The target was the ribonuclease VapC, possibly a single domain of it: MGEGFLIDTNILIYYLADAMPEEELPKVEEILRKSFNVSIITKIEFLGWKGHTLEGFEKSKELISFAHVIPLTDEIADIAIELRRKVKVKLPDAVIAATALRHNLTLVTKNVKDFEKIEGLRIYNPFEKVDKRC

The starting binder was a nanobody of 118 residues: EVQLQASGGGLVQPGGSLRLSCAASGISIENNYMSWYRQAPGKQREVVATIMSGDLTLYQDSVEGRFTISRDMAKNTVYLQMNSLKPEDTAVYFCNAFERRGQFKSYWGQGTQVTVSS

Here is the predicted structure of the unmutated complex.
Amino acid sequence: MGEGFLIDTNILIYYLADAMPEEELPKVEEILRKSFNVSIITKIEFLGWKGHTLEGFEKSKELISFAHVIPLTDEIADIAIELRRKVKVKLPDAVIAATALRHNLTLVTKNVKDFEKIEGLRIYNPFEKVDKRC
Amino acid sequence: EVQLQASGGGLVQPGGSLRLSCAASGISIENNYMSWYRQAPGKQREVVATIMSGDLTLYQDSVEGRFTISRDMAKNTVYLQMNSLKPEDTAVYFCNAFERRGQFKSYWGQGTQVTVSS
């Protein structure tokens, strides 16, 4: 089994809005083709985002229909409970991190700081390589 | 003015093949998401396949391995190659373009009927 990825809400929003760093777009698209996993939390946040236009919401529903949506199982909940006892992390982020840990997935997210203190969690940030200042 | 012209539908035996075409004008297929949807009688319209920038293709589980979405930039046309057709593939097939830069807008073509006789 090759490397698996769990895609966070912010990545989907940026991708839909054509706001991904151009240099990282091919890798993000390869992840979507090979390993389009999302937490049930990410589905809720992405489709519930107040910034969607009507057409944007409908396209977001289409995009999510291609995803493997991982439910909040008892096993994932137990991991999330343990994480929240160890570090200060918001409930949605704890569930997302627990989902990635339970399924041995690399979390794709722009919010590294929200997740960096979680031991064992692998993170890919597509925005890390565009820190170029003029 | 954006126009999407879908064609290539017809009547085919189970196990047969069809190729649908969607010729676009007024919008480039290169930087926008192009999709095929289908709607069977009495059912909700559902996405079948989409092609995104970088030739990323995504398929509904029920058609993966049988259907292939592709595009021809010179003709500004999107195709759906449908192989190993089954009676449950019977539907009106619609082409969709989603314009992601600027305002999010969705454009729909006229449907083309695909009938797979049992």
């Amino acid at each position: 089994m090759g490397e698996g990825f769990l895609i966070d809400t912010n990545i989907l929003i940026y991708y839909l809005a054509d706001a991904m760093p151009e240099e990282e777009l091919p890798k993000v698209e390869e992840i979507l083709r090979k390993s389009f996993n999302v937490s049930i939390i990410t589905k809720i946040e992405f489709l519930g985002w107040k910034g969607h236009t009507l057409e944007g919401f409908e396209k977001s529903k289409e995009l999510i229909s291609f995803a493997h949506v991982i439910p909040l199982t008892d096993e994932i909940a137990d991991i999330a409970i343990e994480l929240r006892r160890k570090v200060k992390v918001k409930l949605p982020d704890a569930v997302i991190a627990a989902t990635a840990l339970r399924h041995n997935l690399t979390l794709v997210t722009k919010n590294v700081k929200d997740f960096e203190k979680i031991e064992g969690l692998r993170i890919y940030n597509p925005f890390e390589k565009v820190d170029k200042r003029c | 003015e954006v126009q999407l012209q879908a064609s290539g539908g017809g009547l085919v035996q189970p196990g047969g093949s069809l190729r649908l075409s969607c010729a676009a004008s007024g919008i480039s297929i290169e930087n926008n998401y192009m999709s095929w949807y289908r709607q069977a009688p009495g059912k909700q319209r559902e996405v079948v396949a989409t092609i995104m920038s970088g030739d990323l293709t995504l398929y509904q589980d029920s058609v993966e391995g049988r259907f292939t979405i592709s595009r021809d930039m010179a003709k500004n046309t999107v195709y759906l190659q449908m192989n190993s057709l089954k009676p449950e593939d019977t539907a009106v097939y619609f082409c969709n373009a989603f314009e992601r830069r600027g305002q999010f807008k969705s454009y729909w073509g006229q449907g083309t009927q695909v009938t797979v006789s049992s």

The site was mostly helical. On the target, Y15, L16, L25, L32, L63 and F66 offered hydrophobic surface, interspersed with the charged E29, R33, E55, K59 and E62, while D18, F36 and T53 lay in loops. All structures and binding outcomes described here came from computation, and none was measured. Residues are numbered sequentially along each chain, not by an antibody scheme.

The CDR3 mutation E99→D was predicted to be harmless but brought no gain. Neither the glutamate nor the shorter aspartate made steady contact with the target, and the starting design remained the current lead.

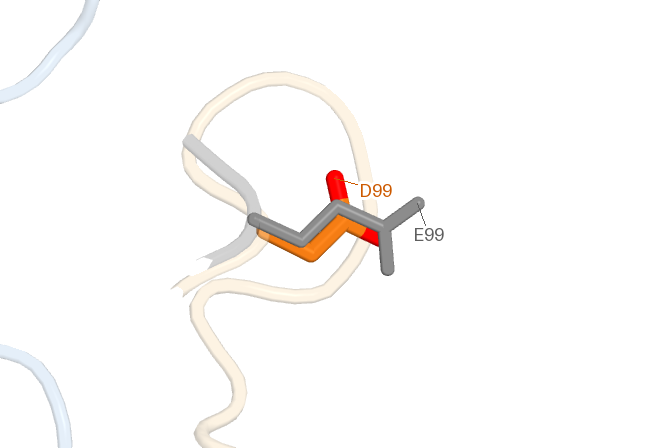
E99→D, with the old side chain in gray and the new in orange; target residues, blue in these close-ups, are too distant to appear. Throughout, dashed lines are the polar contacts of just the one model drawn; the text goes by what most predictions agree on, which may be fewer bonds.

N96→I/S106→G, also in CDR3, performed about as well as the current lead in silico and was not kept. I96 lost a marginal contact with target K59, while the backbone of G106 formed a hydrogen bond to target E55. Binder R100 meanwhile lost its bond to the target's Y15 backbone, so gains and losses may have cancelled.

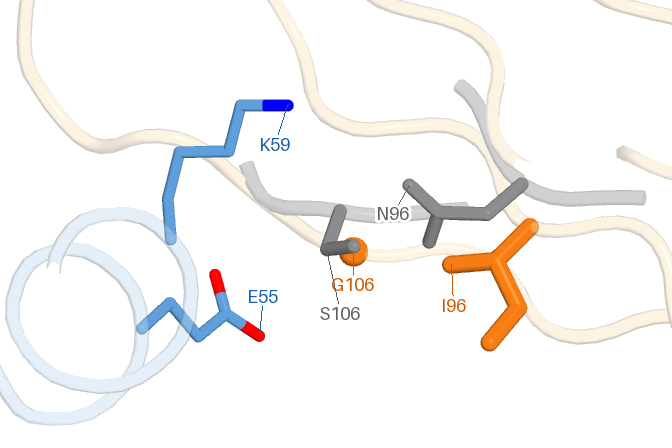
N96→I/S106→G with target E55 and K59.

The variant Y33→W/F104→P outperformed the starting design in silico and became the current lead. In CDR1, Y33 had rested against target Y15 and K59 and hydrogen-bonded to the Y15 backbone. Tryptophan gave up that bond, but its larger ring also reached target L16. In CDR3, F104 had covered target L16 and A17, whereas proline only grazed target T53, E55 and G56. W33 may have taken over the burial of L16, although neither mutation was tested alone.

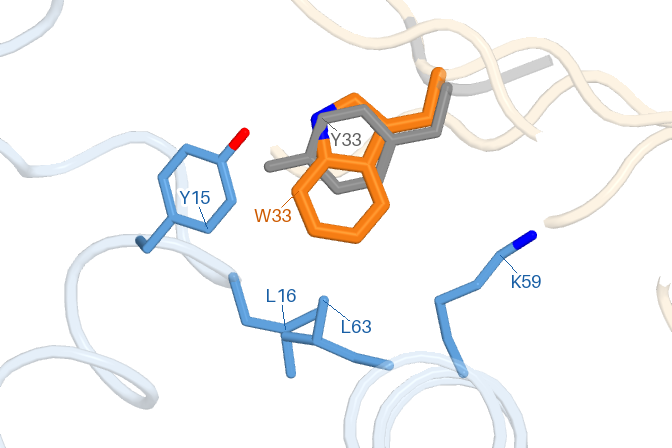
Y33→W with target Y15, L16, K59 and L63.

In CDR2, T50→V/D55→G was predicted to be helpful, and both mutations were carried forward. Valine, which has a methyl in place of threonine's hydroxyl, turned a glancing contact with target F66 into hydrophobic packing. D55 had had no steady partner, but the backbones of G55 and its neighbour L56 now hydrogen-bonded to target E29, while binder S53 lost its bond to that residue. Glycine may have let the loop settle around the carboxylate while removing a nearby negative charge, but the credit belongs to the pair.

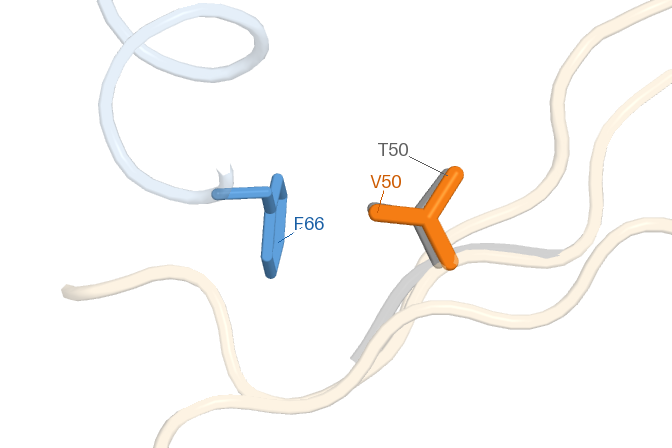
T50→V with target F66.

G54→P/Y59→W made no appreciable difference in silico and was set aside. Proline has no backbone NH, and the bond from binder position 54 to target E29 disappeared, as did that from L56. W59, like the tyrosine, only brushed target F66. New contacts elsewhere, including binder M52 against target Y15, may have compensated.

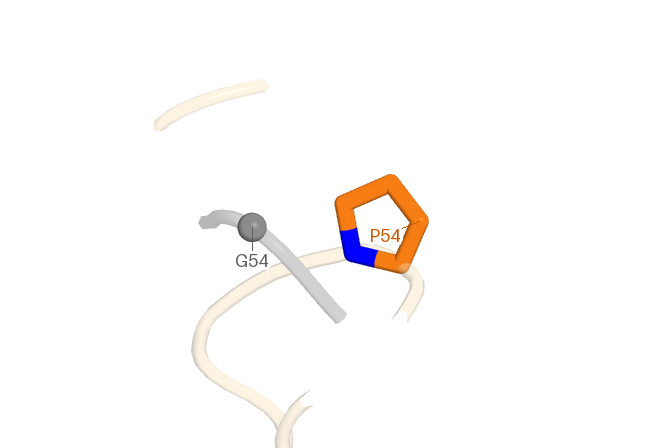
G54→P, with the old binder laid onto the new pose and no target residue near enough to draw.

The CDR3 mutation K105→R was predicted to be neutral and was not adopted. Both basic side chains lay at the fringe of target E55 without forming a salt bridge.

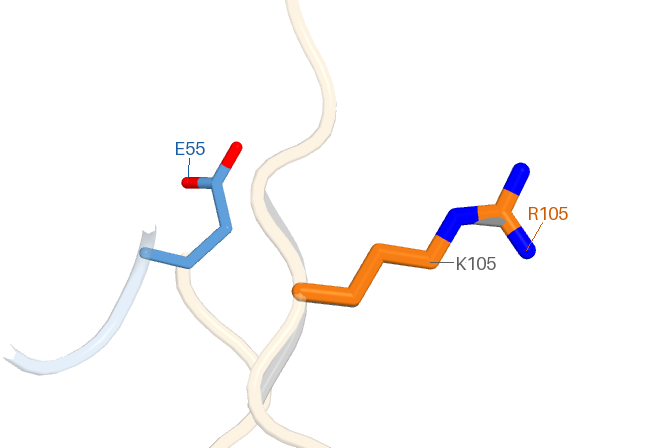
K105→R with target E55.

S35→A/F98→L likewise matched the current lead in silico without replacing it. In CDR1, alanine lost serine's faint contact with target K59. In CDR3, F98 had spanned target L16, E55 and K59, of which the smaller leucine retained only K59. Binder R101 also lost its salt bridge to target D18, but a new hydrogen bond from binder S106 to K59 may have helped offset this.

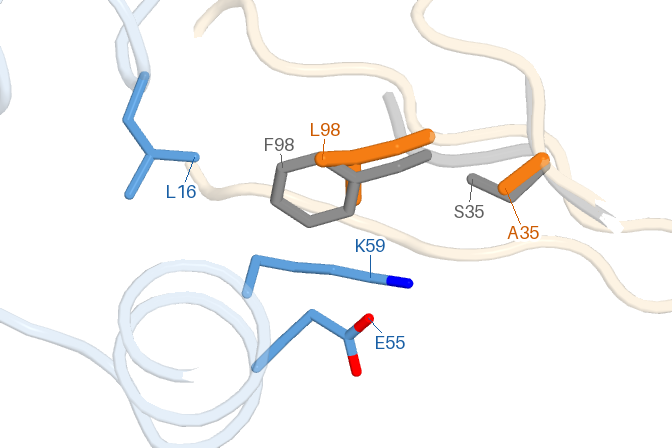
S35→A/F98→L with target L16, E55 and K59.

G54→A/R100→Q was predicted to be harmless, and the current lead stood. Alanine preserved the backbone bond to target E29 and added contact with target L25 and P26. In CDR3, glutamine forfeited the salt bridge to target D18 but hydrogen-bonded to the target backbone at L16 as well as Y15, suggesting that a neutral donor could serve here.

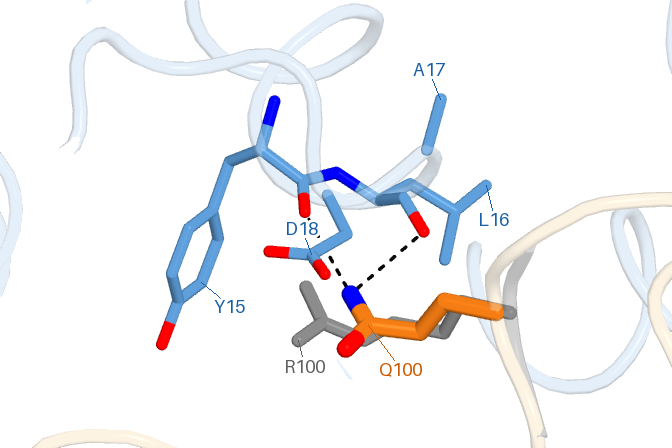
R100→Q with target Y15, L16, A17 and D18.

The CDR2 variant M52→F/S53→L underperformed in silico and was discarded. Methionine had only skimmed target Y15, E29 and L63, whereas phenylalanine sat firmly against Y15 and L63. Leucine likewise made closer contact with target L25 than serine had. These fuller contacts did not explain the decline.

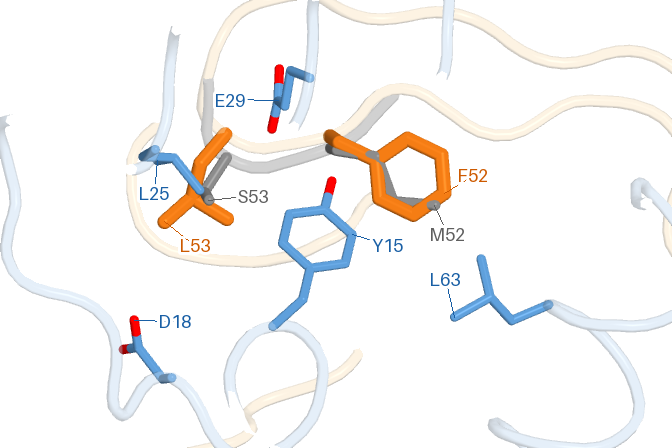
M52→F/S53→L with target Y15, D18, L25, E29 and L63.

S53→L/R100→Q came out level with the current lead in silico and was not retained. L53 now lay against target D18, and Q100 again traded its salt bridge for an added backbone hydrogen bond. Leucine was thus tolerated in this setting, which cast suspicion on F52, or on the combination, in the preceding variant.

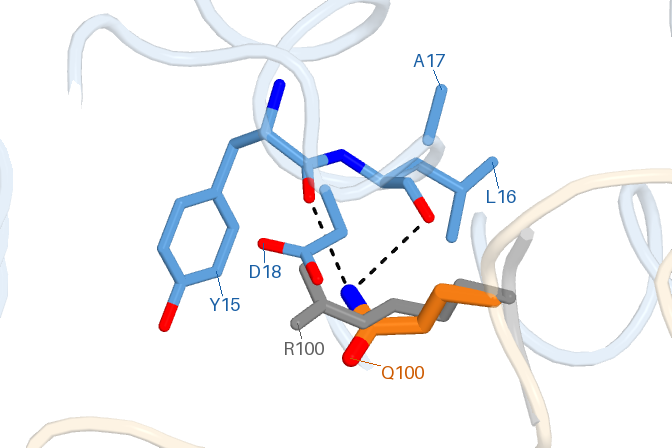
R100→Q with target Y15, L16, A17 and D18.

S35→Y/M52→E was predicted to be harmful and was dropped. Y35 leaned on target K59 more fully than serine had, and E52 gained a hydrogen bond to target Y15. However, the glutamate also brought a negative charge close to target E29, and binder G54 and L56 lost their backbone bonds to that residue. Repulsion was a plausible cause, though the bulk of Y35 could have contributed.

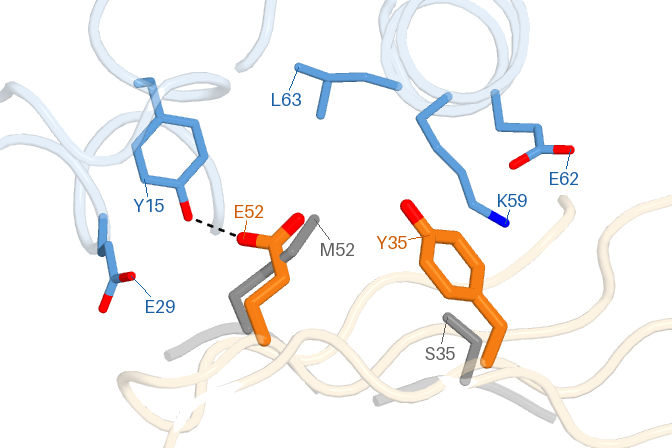
S35→Y/M52→E with target Y15, E29, K59, E62 and L63.

On its own, M52→Y outperformed the current lead in silico and took its place. The ring lay against target Y15 and L63, which methionine had scarcely reached, at the cost of packing between binder Y37 and target E62. Phenylalanine had made the same contacts in a poorer variant, so ring packing was probably not the whole explanation. The hydroxyl may have suited the polar surroundings near target E29, although no hydrogen bond was seen.

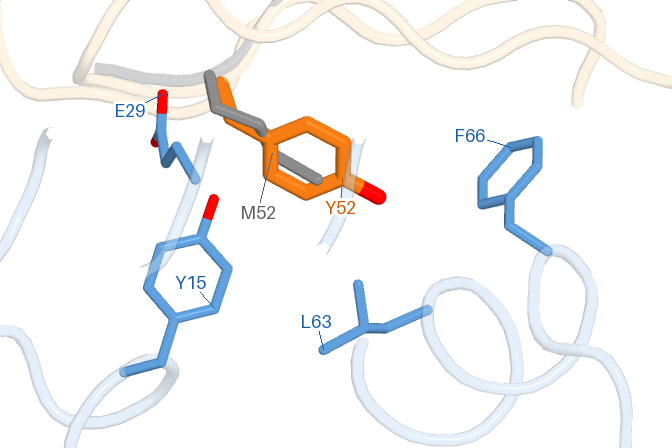
M52→Y with target Y15, E29, L63 and F66.

V50→F/K105→G was predicted to be strongly harmful and was rejected. F50 extended beyond valine's partner, target F66, to target K59 and E62, while the binder's framework residue V47 lost contact with F66. G105 stayed as peripheral to target E55 as lysine had been. Crowding by the new ring seemed the likelier cause, but glycine could also have loosened CDR3.

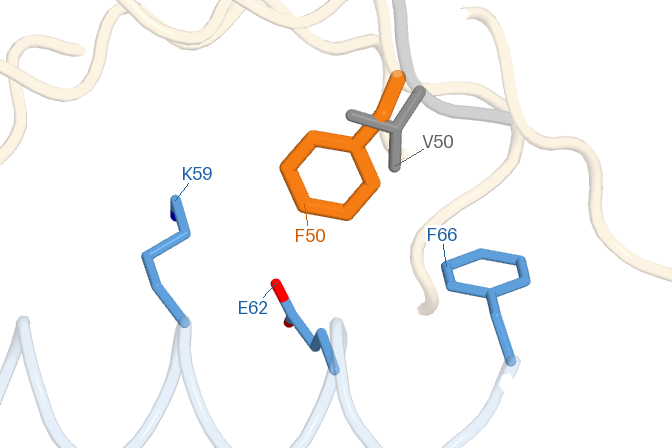
V50→F with target K59, E62 and F66.

Y52→F/S53→T underperformed in silico, leaving the current lead in place. The ring still met target Y15 and L63, and threonine, like serine, made only slight contact with target E29, but binder G55 lost its backbone bond to E29. Both variants carrying F52 had now fared worse, consistent with a role for the tyrosine hydroxyl, although each had also altered position 53.

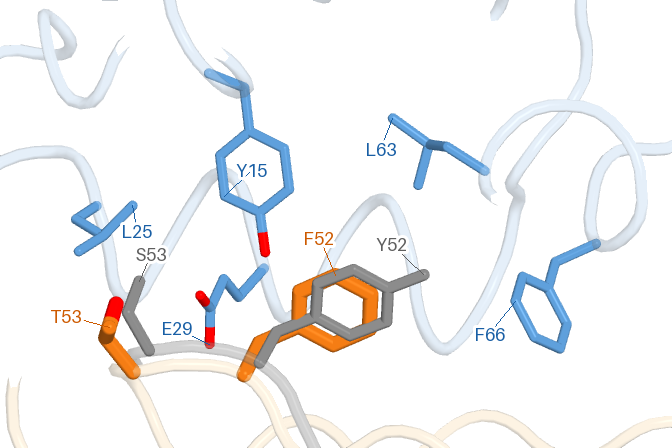
Y52→F/S53→T with target Y15, L25, E29, L63 and F66.

L56→E/F98→I underperformed severely in silico and was abandoned. The complex could not be modelled reliably, so no new contacts could be assigned. L56 had nestled against target E29, L32 and R33, and a glutamate there would place charge beside both an acid and a hydrophobic residue. Isoleucine also removed the ring that had spanned target L16, E55 and K59. The earlier tolerance of leucine at 98 pointed tentatively to L56→E.

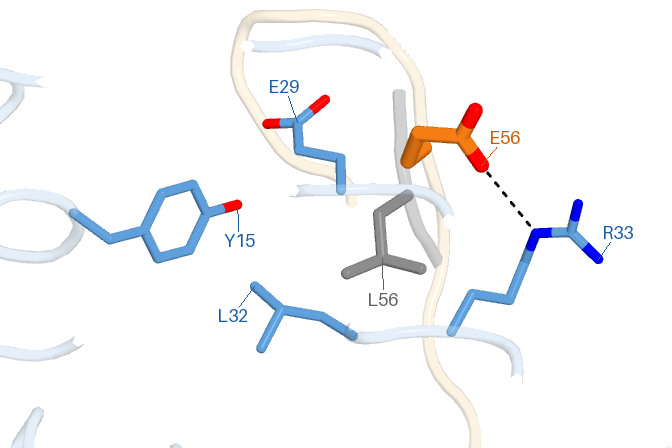
L56→E with target Y15, E29, L32 and R33.

L58→Y/F98→Y was predicted to be harmless but no improvement, and was not kept. In CDR2, Y58 maintained leucine's contact with target F66, reached target F36 and hydrogen-bonded to the backbone of target L32. Against these gains, Y98 held target E55 and K59 but lost L16, and binder V47 lost F66.

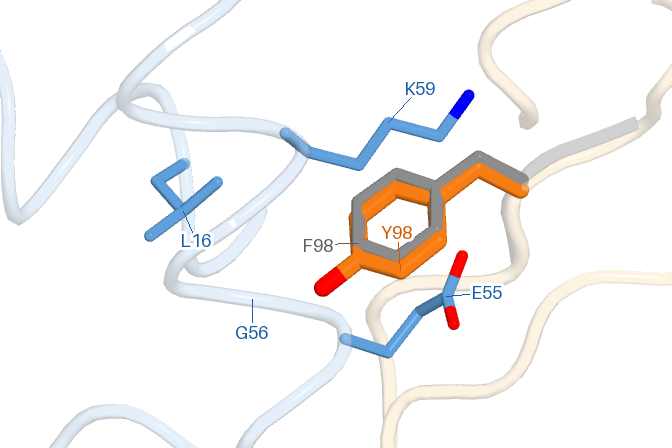
F98→Y with target L16, E55, G56 and K59.

The best design overall carried Y33→W/T50→V/M52→Y/D55→G/F104→P. It far outperformed the starting nanobody in silico, with a confidently predicted interface, and its sequence was: EVQLQASGGGLVQPGGSLRLSCAASGISIENNWMSWYRQAPGKQREVVAVIYSGGLTLYQDSVEGRFTISRDMAKNTVYLQMNSLKPEDTAVYFCNAFERRGQPKSYWGQGTQVTVSS

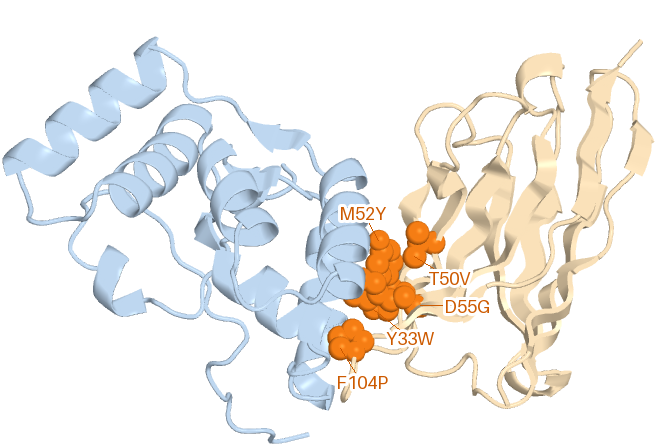
The final complex, with the target in pale blue, the binder in pale orange and the side chains that differ from the start as orange spheres.

Overall, the predictions favored covering the target's hydrophobic patches with side chains of suitable size. Binder W33 and Y52 covered target Y15, L16 and L63, and tyrosine at 52 was the only gain traced to a single mutation. Target F66 was met by the aliphatic V47, V50 and L58, with room for tyrosine at 58. Target E29 was held by the backbone of binder G54, G55 and L56, with the leucine side chain against target L32 and R33. Among the binder's polar contacts, Y37 hydrogen-bonded to target K59 and E62, and R100 and R101 paired with target D18, although glutamine served at 100. Position 98 accepted phenylalanine, tyrosine or leucine against target K59.

The predictions argued against acidic side chains at binder positions 52 and 56, near target E29, and against phenylalanine at 50 or 52, though each of these warnings rested on paired mutations. Additional contacts alone did not reliably improve a design.